Side-chain choices for an antibody against a trafficking protein particle complex subunit

Our target is a trafficking protein particle complex subunit from Poaceae.

Its sequence is: MGTVAIYSLFIINKSGGLIYYKDYGSAGRMDTNDSLRLASLWHSMHAISQQLSPTTGCTGIDLLQAHNFDLHCFQSLTGTKFFVVCETGAQNMEILLKTIYELYTEFVLKNPFYEMEMPIRCELFDLNLAQVIQKDRVALLGR

Our starting antibody Fv, numbered sequentially along each chain, is: VH: QVQLVQSGAEVKKPGASVKVSCKAFGYIFTDDLIHWVRQAPGQGLEWVGWINPATGKTNYAQKFQGRVTMTRDTSISTAYMELSRLRSDDTAVYYCARQDMYKYAFDIWGQGTMVTVSS VL: DIQMTQSPSSVSASVGDRVTIACRASESIEYRLNWYQQRPGKAPQLLIYAAKLLYSGVPSRFSGSGSGTDFTLTINSLQPEDFATYYCQQLYTAPVTFGGGTKLEIK

A model of the two together, with the target as the first chain:
């Protein structure tokens, strides 16, 4: 069993609703209530960081470093937030998040039957995301 | 087992209306769209419209606008298509089909309902 | 509206043959092209979705390819149960439109 650099992905709408969650770690799977609670916490922390900023124009958290994990965030212009929870010191997470955002725009937003802010249910998004995560896991581990 | 079961064949006179039912089994009815597609004898597939069972929203092909009404009853997982002011060229098999919102395809079809319009 | 043009309208073939059916959209539909099989007297059944993905339970002798405006359904090593009419469908935008169909007949 290999080392996993990425633990989870949360995609959170502008109102703080969890629209996508994926668990990549080797630990037990988080239940629905746990993922919703964490999503609310990430959303709130992101919002609080703007209030704590000593300057105007703060858009939220880019990186939060805890004792045993890192949280990276990318926020789209429409307020959709992409949070990746990963091992400490994981590199190229900004590039990963932008790639994930591109998959979201290509396979989810361009779907004329998708309603904005609703949960993501799209097989092509899942398949392409899995390939991107697998590729990054190998690159991070193979170093 | 996922399936759509439609009401039986109908014979109608010109000017009448017909209402076809489509009952869903084995999946959450409000998760996916229901489309209606018809096929005249010996002809291809012609889209009539869709309904979103969760919201009741509809979208009709221009050809049927003003003559078709699509509804649903979520308590019995059933969609309906009513076509009014029938004419002989409405004679066709009418299918309901689920658009699976995960795969974005019509993955489950009803067995079809023959509607014959004759004087 | 997006027009879907299928060719040929019919094809006569023998068991074991390779058959190719083309579908062309009047404007780009990216990858949002589905293929259906309809046996006589039966409802259509999904074969291929997203241009190239095989639906569950569909034999691997079926394959789809293409993107944008030009798409192909291929049947490698035709079987007796494959004699049917095949339809392409765009699910890119409303109104939903189908190709005119391709009838595959036994030679």
């Amino acid at each position: 069993m290999g080392t996993v650099a990425i633990y989870s992905l949360f995609i959170i709408n502008k109102s703080g609703g969890l629209i996508y969650y994926k668990d990549y770690g080797s630990a037990g799977r988080m239940d629905t209530n746990d993922s919703l609670r964490l999503a609310s916490l990430w959303h709130s922390m992101h919002a609080i960081s703007q209030q704590l900023s000593p300057t105007t124009g703060c858009t939220g958290i880019d990186l939060l470093q805890a004792h045993n994990f890192d949280l990276h965030c990318f926020q789209s212009l429409t307020g959709t937030k992409f949070f990746v929870v990963c091992e400490t010191g994981a590199q190229n997470m900004e590039i990963l998040l932008k790639t994930i955002y591109e998959l979201y725009t290509e396979f989810v937003l361009k779907n004329p039957f998708y309603e904005m802010e609703m949960p993501i249910r799209c097989e092509l998004f899942d398949l392409n995301l899995a390939q991107v995560i697998q590729k990054d896991r190998v690159a991070l581990l193979g170093r | 087992q996922v399936q759509l079961v439609q009401s039986g064949a109908e014979v109608k006179k010109p000017g009448a209306s017909v209402k076809v039912s489509c009952k869903a089994f084995g999946y959450i009815f409000t998760d996916d769209l229901i489309h209606w597609v018809r096929q005249a004898p010996g002809q291809g597939l012609e889209w009539v419209g869709w309904i979103n069972p969760a919201t009741g929203k509809t979208n009709y092909a221009q050809k049927f606008q003003g003559r078709v009404t699509m509804t649903r009853d979520t308590s019995i997982s059933t969609a309906y298509m009513e076509l009014s002011r029938l004419r002989s060229d409405d004679t066709a098999v009418y299918y309901c089909a689920r658009q699976d919102m995960y795969k974005y395809a019509f993955d489950i079809w009803g067995q079809g309902t023959m509607v014959t319009v004759s004087s | 509206d997006i027009q879907m043009t299928q060719s040929p309208s019919s094809v006569s073939a023998s068991v074991g043959d390779r058959v190719t059916i083309a579908c062309r959209a009047s404007e780009s539909i990216e990858y949002r092209l589905n293929w259906y099989q309809q046996r006589p007297g039966k409802a259509p059944q999904l074969l291929i979705y997203a241009a190239k993905l095989l639906y569950s339970g569909v034999p691997s002798r079926f394959s789809g390819s293409g993107s944008g405006t030009d798409f192909t359904l291929t049947i490698n090593s035709l079987q007796p149960e494959d004699f049917a009419t095949y339809y392409c469908q765009q699910l890119y935008t409303a109104p939903v439109t189908f190709g005119g169909g391709t009838k595959l007949e036994i030679k």

Every structure and outcome here comes from a computer prediction, and none from an experiment.

We begin with heavy-chain Q99L, in CDR-H3, where the glutamine only grazes target F113. The mutant is expected to be a stronger binder and becomes the current lead. The leucine packs against F113, and heavy-chain H35 and Y104 now do so too. Light-chain R32 gains a hydrogen bond to the backbone of target E106, while light-chain A50 loses touch with target L124. A nonpolar side chain probably suits the phenyl ring better than a polar amide does.

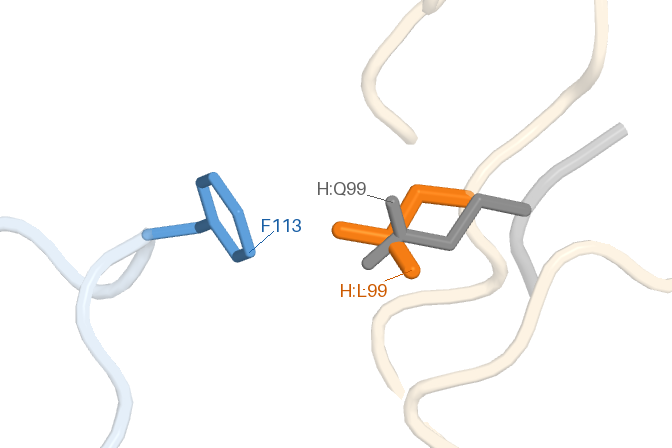
Heavy-chain Q99L beside target F113, with the old side chain in gray, the new one in orange and the target in blue. Each close-up shows one of several predicted models, with close polar atoms joined by dashes; the text counts only contacts that most of the models share.

Round two is light-chain R32Q, in CDR-L1. Besides bonding to the target's E106 backbone, the arginine lies against target K110. The calculation disfavors this mutation, so arginine stays. Glutamine only brushes target K110 and P112, and is likely too short to reach the backbone as arginine does.

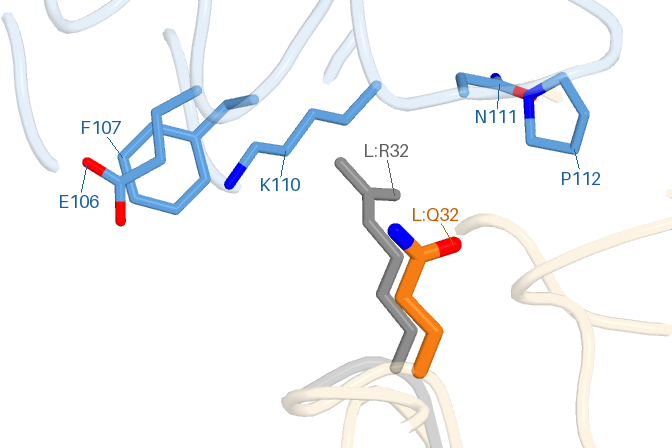
Light-chain R32Q with target E106, F107, K110, N111 and P112.

Next door, light-chain Y31I replaces a tyrosine that rests on target F107 and L124. Predicted binding is about the same, and we keep the tyrosine. Isoleucine holds on to L124 but not F107, and light-chain A50 regains its contact with L124. The loss and the gain may roughly cancel.

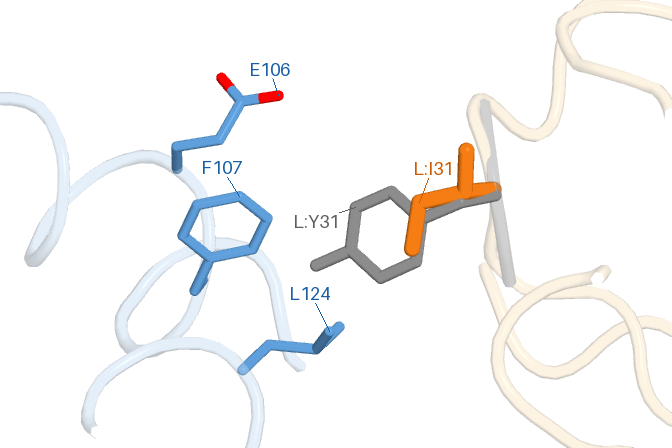
Light-chain Y31I with target E106, F107 and L124.

Back in CDR-H3, we try heavy-chain Y104W. The tyrosine hydrogen-bonds to target N111 and packs against N111, P112 and F113. The calculation has no real preference, so the current lead stands. Tryptophan lies against target N111 and Y114, without the hydrogen bond. Heavy-chain M101 trades target F113 for M118, while light-chain L91 and V96 pick up target P112 and F113, respectively. The interface seems to rearrange around the larger ring for no net benefit.

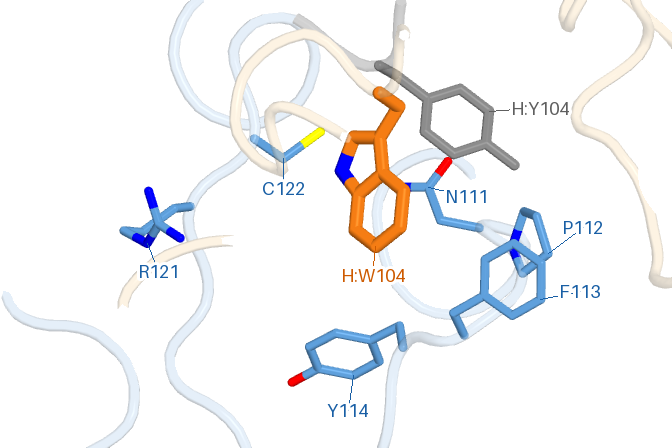
Heavy-chain Y104W among target N111, P112, F113, Y114, R121 and C122.

In round five, heavy-chain L99V changes the leucine that sits against target F113. This variant is expected to be a weaker binder, and leucine stays. Valine still touches F113, so the contacts alone do not explain the drop. Perhaps leucine's extra reach fills the space beside the ring more snugly.

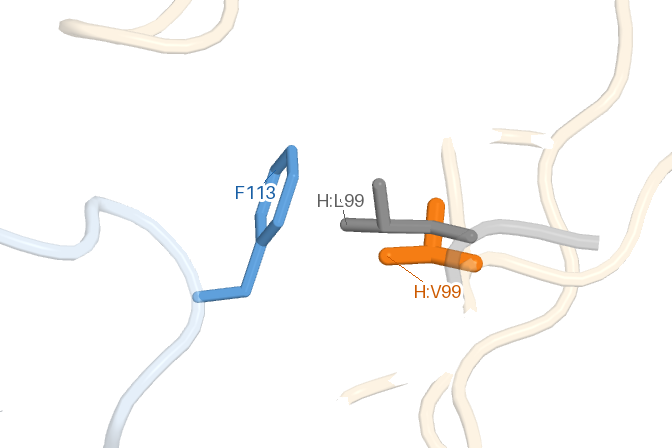
Heavy-chain L99V beside target F113.

Light-chain Y49H takes us into the framework, to a tyrosine that both hydrogen-bonds to target E123 and packs against it. The mutation is disfavored by the calculation and set aside. Histidine keeps the hydrogen bond but loses the packing, although light-chain A50 again meets target L124. That suggests the larger ring contributes something a hydrogen bond alone cannot supply.

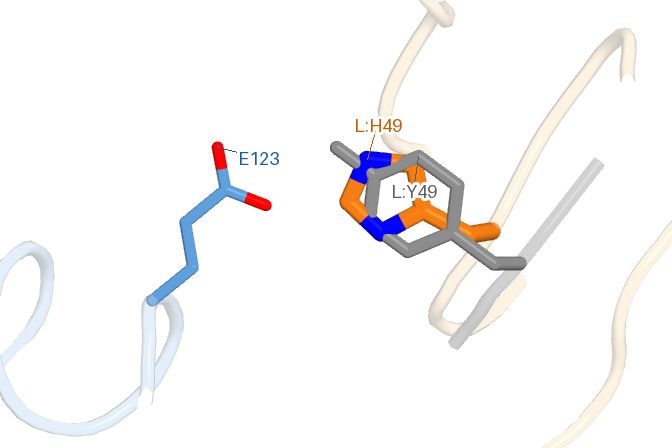
Light-chain Y49H beside target E123.

Now consider heavy-chain M101D, in CDR-H3, where methionine is another neighbor of target F113. The result is expected to be a far weaker binder, so we keep methionine. The complex can no longer be placed reliably, which leaves no new contacts to interpret. A plausible cause is the cost of stripping water from a charged group to set it against a hydrophobic ring.

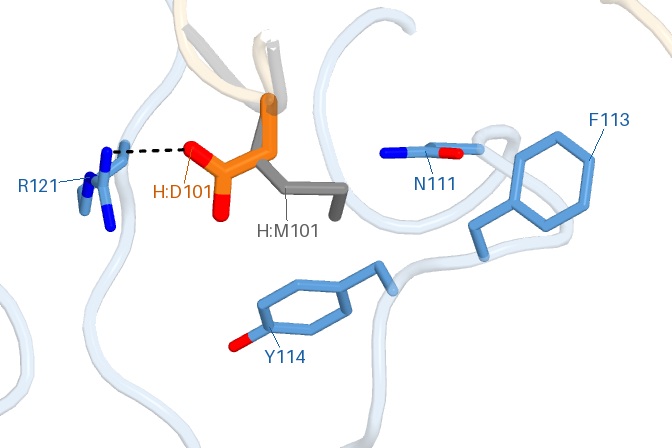
Heavy-chain M101D with target N111, F113, Y114 and R121.

Two residues along, heavy-chain K103G replaces a lysine that forms a salt bridge with target E123. The calculation strongly disfavors it, and the current lead is unchanged. Here too, the predicted arrangement is too uncertain to read. Glycine removes the whole side chain and frees the backbone, so the cause could be lost bulk or a looser loop, and need not be the charge.

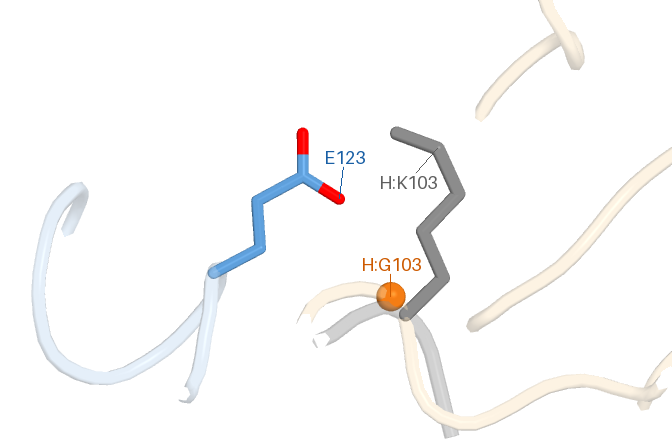
Heavy-chain K103G with target E123.

Round nine, heavy-chain Y104F, takes the hydroxyl off the tyrosine that bonds to target N111 and lies along N111, P112 and F113. Binding is expected to be similar, and we do not carry it forward. Phenylalanine preserves the packing without the hydrogen bond, so that bond apparently adds little when it comes from this ring.

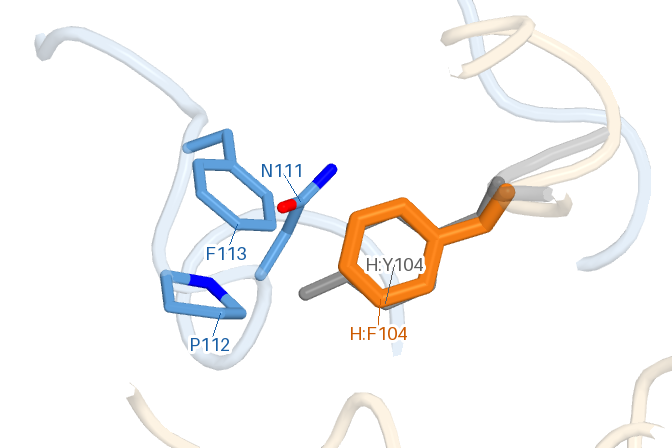
Heavy-chain Y104F with target N111, P112 and F113.

Light-chain Y92F makes the same swap in CDR-L3, at a tyrosine that skims target K110 and P112. The calculation is essentially indifferent, and tyrosine remains. Phenylalanine makes the same glancing contacts, which suggests the hydroxyl has little to do here.

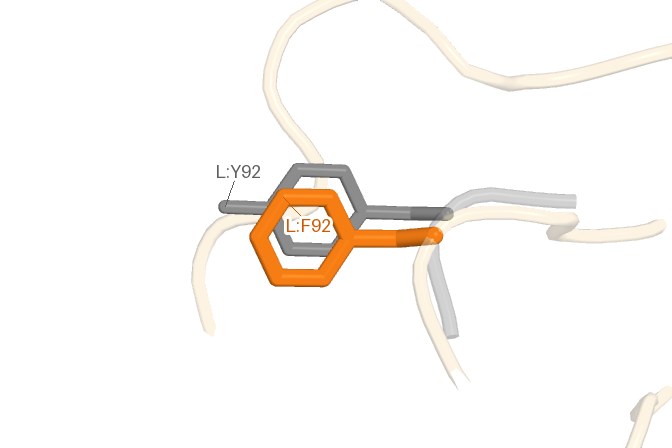
Light-chain Y92F, with no target residue near enough to draw.

We move to CDR-H2 for heavy-chain K57I, where the lysine makes a salt bridge with target E115. A weaker binder is predicted, so we retain lysine. Isoleucine finds no lasting contact with the target, and the missing charge pair is the likely cost.

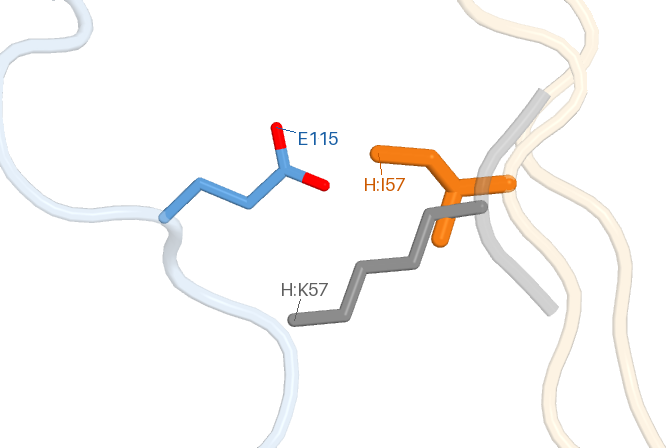
Heavy-chain K57I with target E115.

In the same loop, heavy-chain N52R replaces an asparagine that hardly reaches target E115. This mutation is favored by the calculation and joins heavy-chain Q99L in the current lead. Arginine lies against E115, forms a salt bridge with it, and hydrogen-bonds to the backbone of target F113. Its length and its positively charged tip, rich in hydrogen-bond donors, probably let it serve both partners at once.

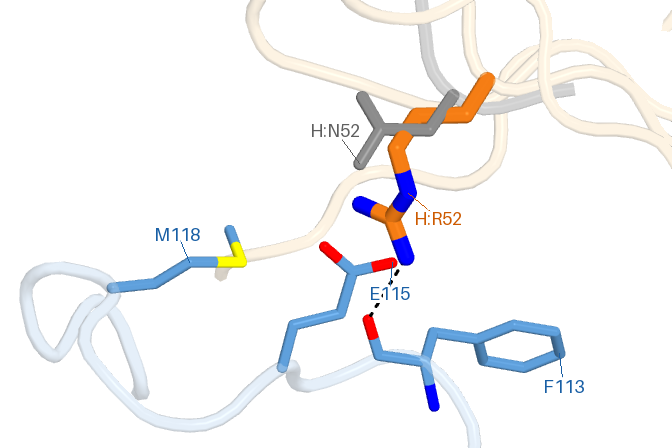
Heavy-chain N52R with target F113, E115 and M118.

Round thirteen is light-chain L91T, at a CDR-L3 leucine in contact with target F113. Expected binding hardly moves, and leucine stays. Threonine also packs against F113, so this side of the pocket seems to tolerate a smaller, more polar residue.

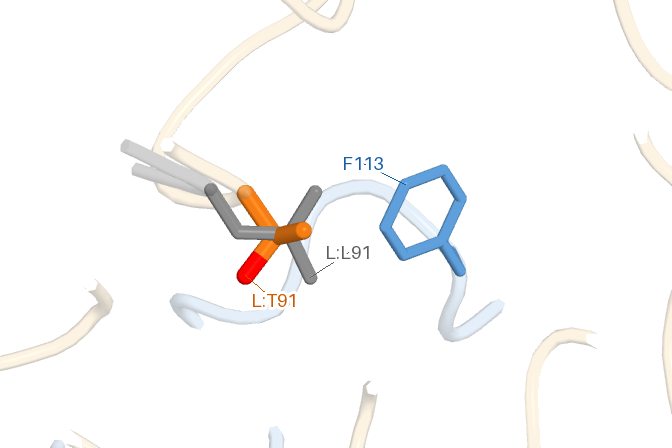
Light-chain L91T beside target F113.

Over in CDR-H1, heavy-chain D32V replaces an aspartate that is salt-bridged to target R121. The mutant is expected to be a much weaker binder, and we keep aspartate. Valine has no consistent target contact, and neighboring heavy-chain D31 loses its backbone hydrogen bond to R121. The aspartate may both balance the arginine's charge and hold it in place for that neighbor.

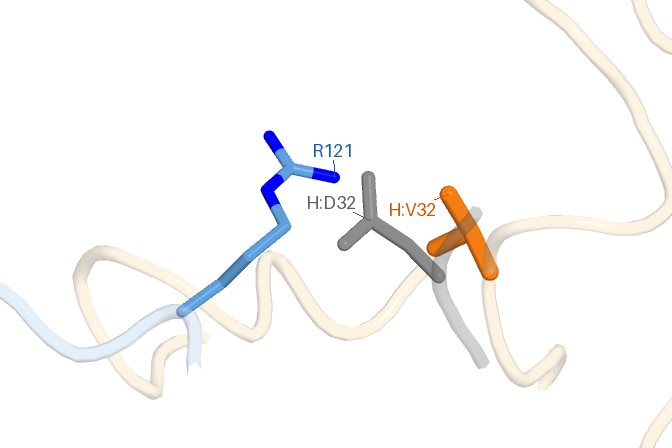
Heavy-chain D32V with target R121.

Light-chain Y92K returns us to a tyrosine that, in the current lead, just grazes target P112. The mutation is neither favored nor disfavored, and is not kept. Lysine also only grazes P112, while light-chain E30 loses a salt bridge with target K110. Position 92 appears peripheral, and that bridge may be worth little.

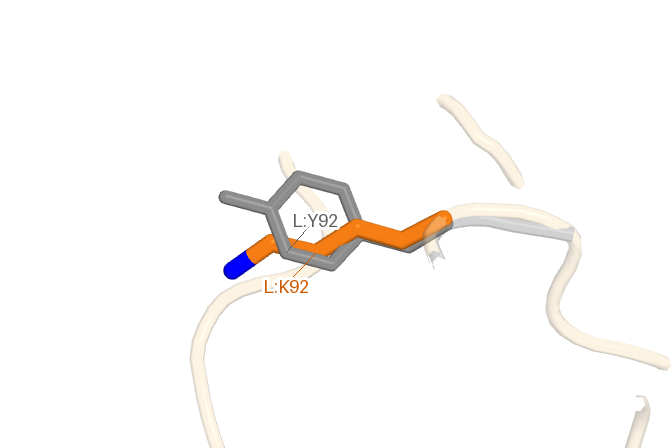
Light-chain Y92K, with no target residue within drawing range.

With heavy-chain K103H, we revisit the lysine paired with target E123. The calculation finds the two designs about equal, so lysine stays. Histidine makes only faint contact with E123, and heavy-chain M101 gains packing against target Y114. Compare this with glycine: the salt bridge looks dispensable when a substantial side chain remains, though the added packing may also compensate.

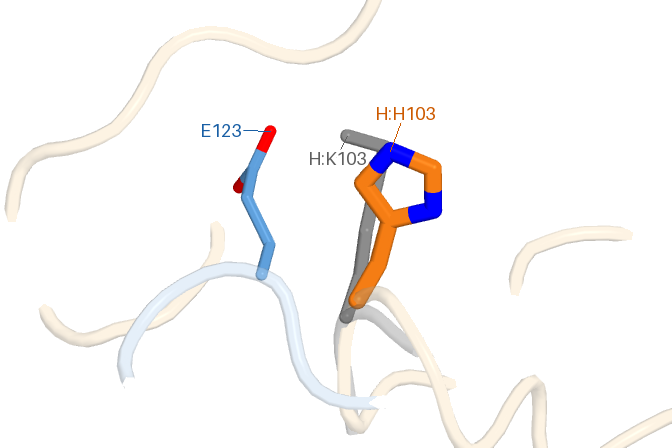
Heavy-chain K103H beside target E123.

Round seventeen is heavy-chain Y104T. In the current lead, the tyrosine hydrogen-bonds to target N111 and rests against it. The variant is expected to be a stronger binder and takes over as the current lead. Threonine keeps a hydrogen bond to N111 and packs against target F113, while heavy-chain Y102 gains packing on target D126. Since exchanging one ring for another makes little difference here, a compact side chain with both a hydroxyl and a methyl group may simply fit better.

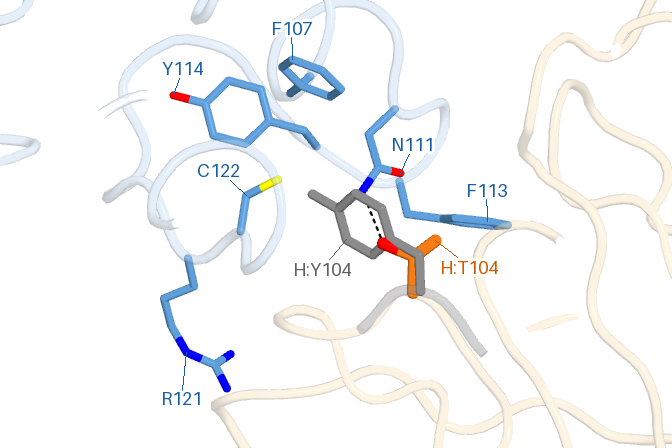
Heavy-chain Y104T among target F107, N111, F113, Y114, R121 and C122.

The best design overall carries heavy-chain N52R, Q99L and Y104T. It is expected to be a far stronger binder than the start, and its interface is predicted with confidence.

Its sequence is: VH: QVQLVQSGAEVKKPGASVKVSCKAFGYIFTDDLIHWVRQAPGQGLEWVGWIRPATGKTNYAQKFQGRVTMTRDTSISTAYMELSRLRSDDTAVYYCARLDMYKTAFDIWGQGTMVTVSS VL: DIQMTQSPSSVSASVGDRVTIACRASESIEYRLNWYQQRPGKAPQLLIYAAKLLYSGVPSRFSGSGSGTDFTLTINSLQPEDFATYYCQQLYTAPVTFGGGTKLEIK

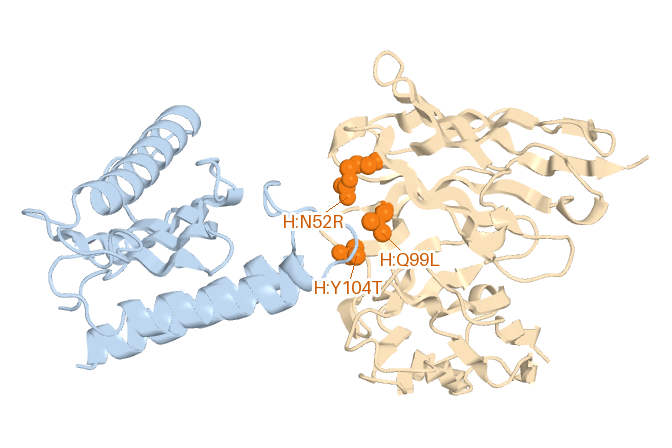
The whole final complex, with the target in pale blue, the binder in pale orange and the side chains that differ from the start as orange spheres.

So what does this target want from a binder? The predictions favor a largely nonpolar pocket around target F113, built from heavy-chain L33, H35, W50, L99, M101 and T104 and light-chain L91. On the heavy chain, they prefer leucine to glutamine or valine at 99, and threonine, which also bonds to target N111, to tyrosine at 104.

Around that pocket, they favor complementary charges: heavy-chain R52 and K57 facing target E115, and heavy-chain D32 facing target R121, which also pairs with heavy-chain D100. They favor the reach of light-chain R32 toward the target's E106 backbone and, at target E123, the ring of light-chain Y49 together with lysine or histidine at heavy-chain 103. Heavy-chain Y102 spans target R121 to E123 and D126, though no round tests it.

Light-chain positions 31, 91 and 92 tolerate the substitutions tried. What the predictions most strongly warn against lies on the heavy chain: an acid at 101 beside target F113, glycine at 103, and a nonpolar residue in place of the aspartate at 32.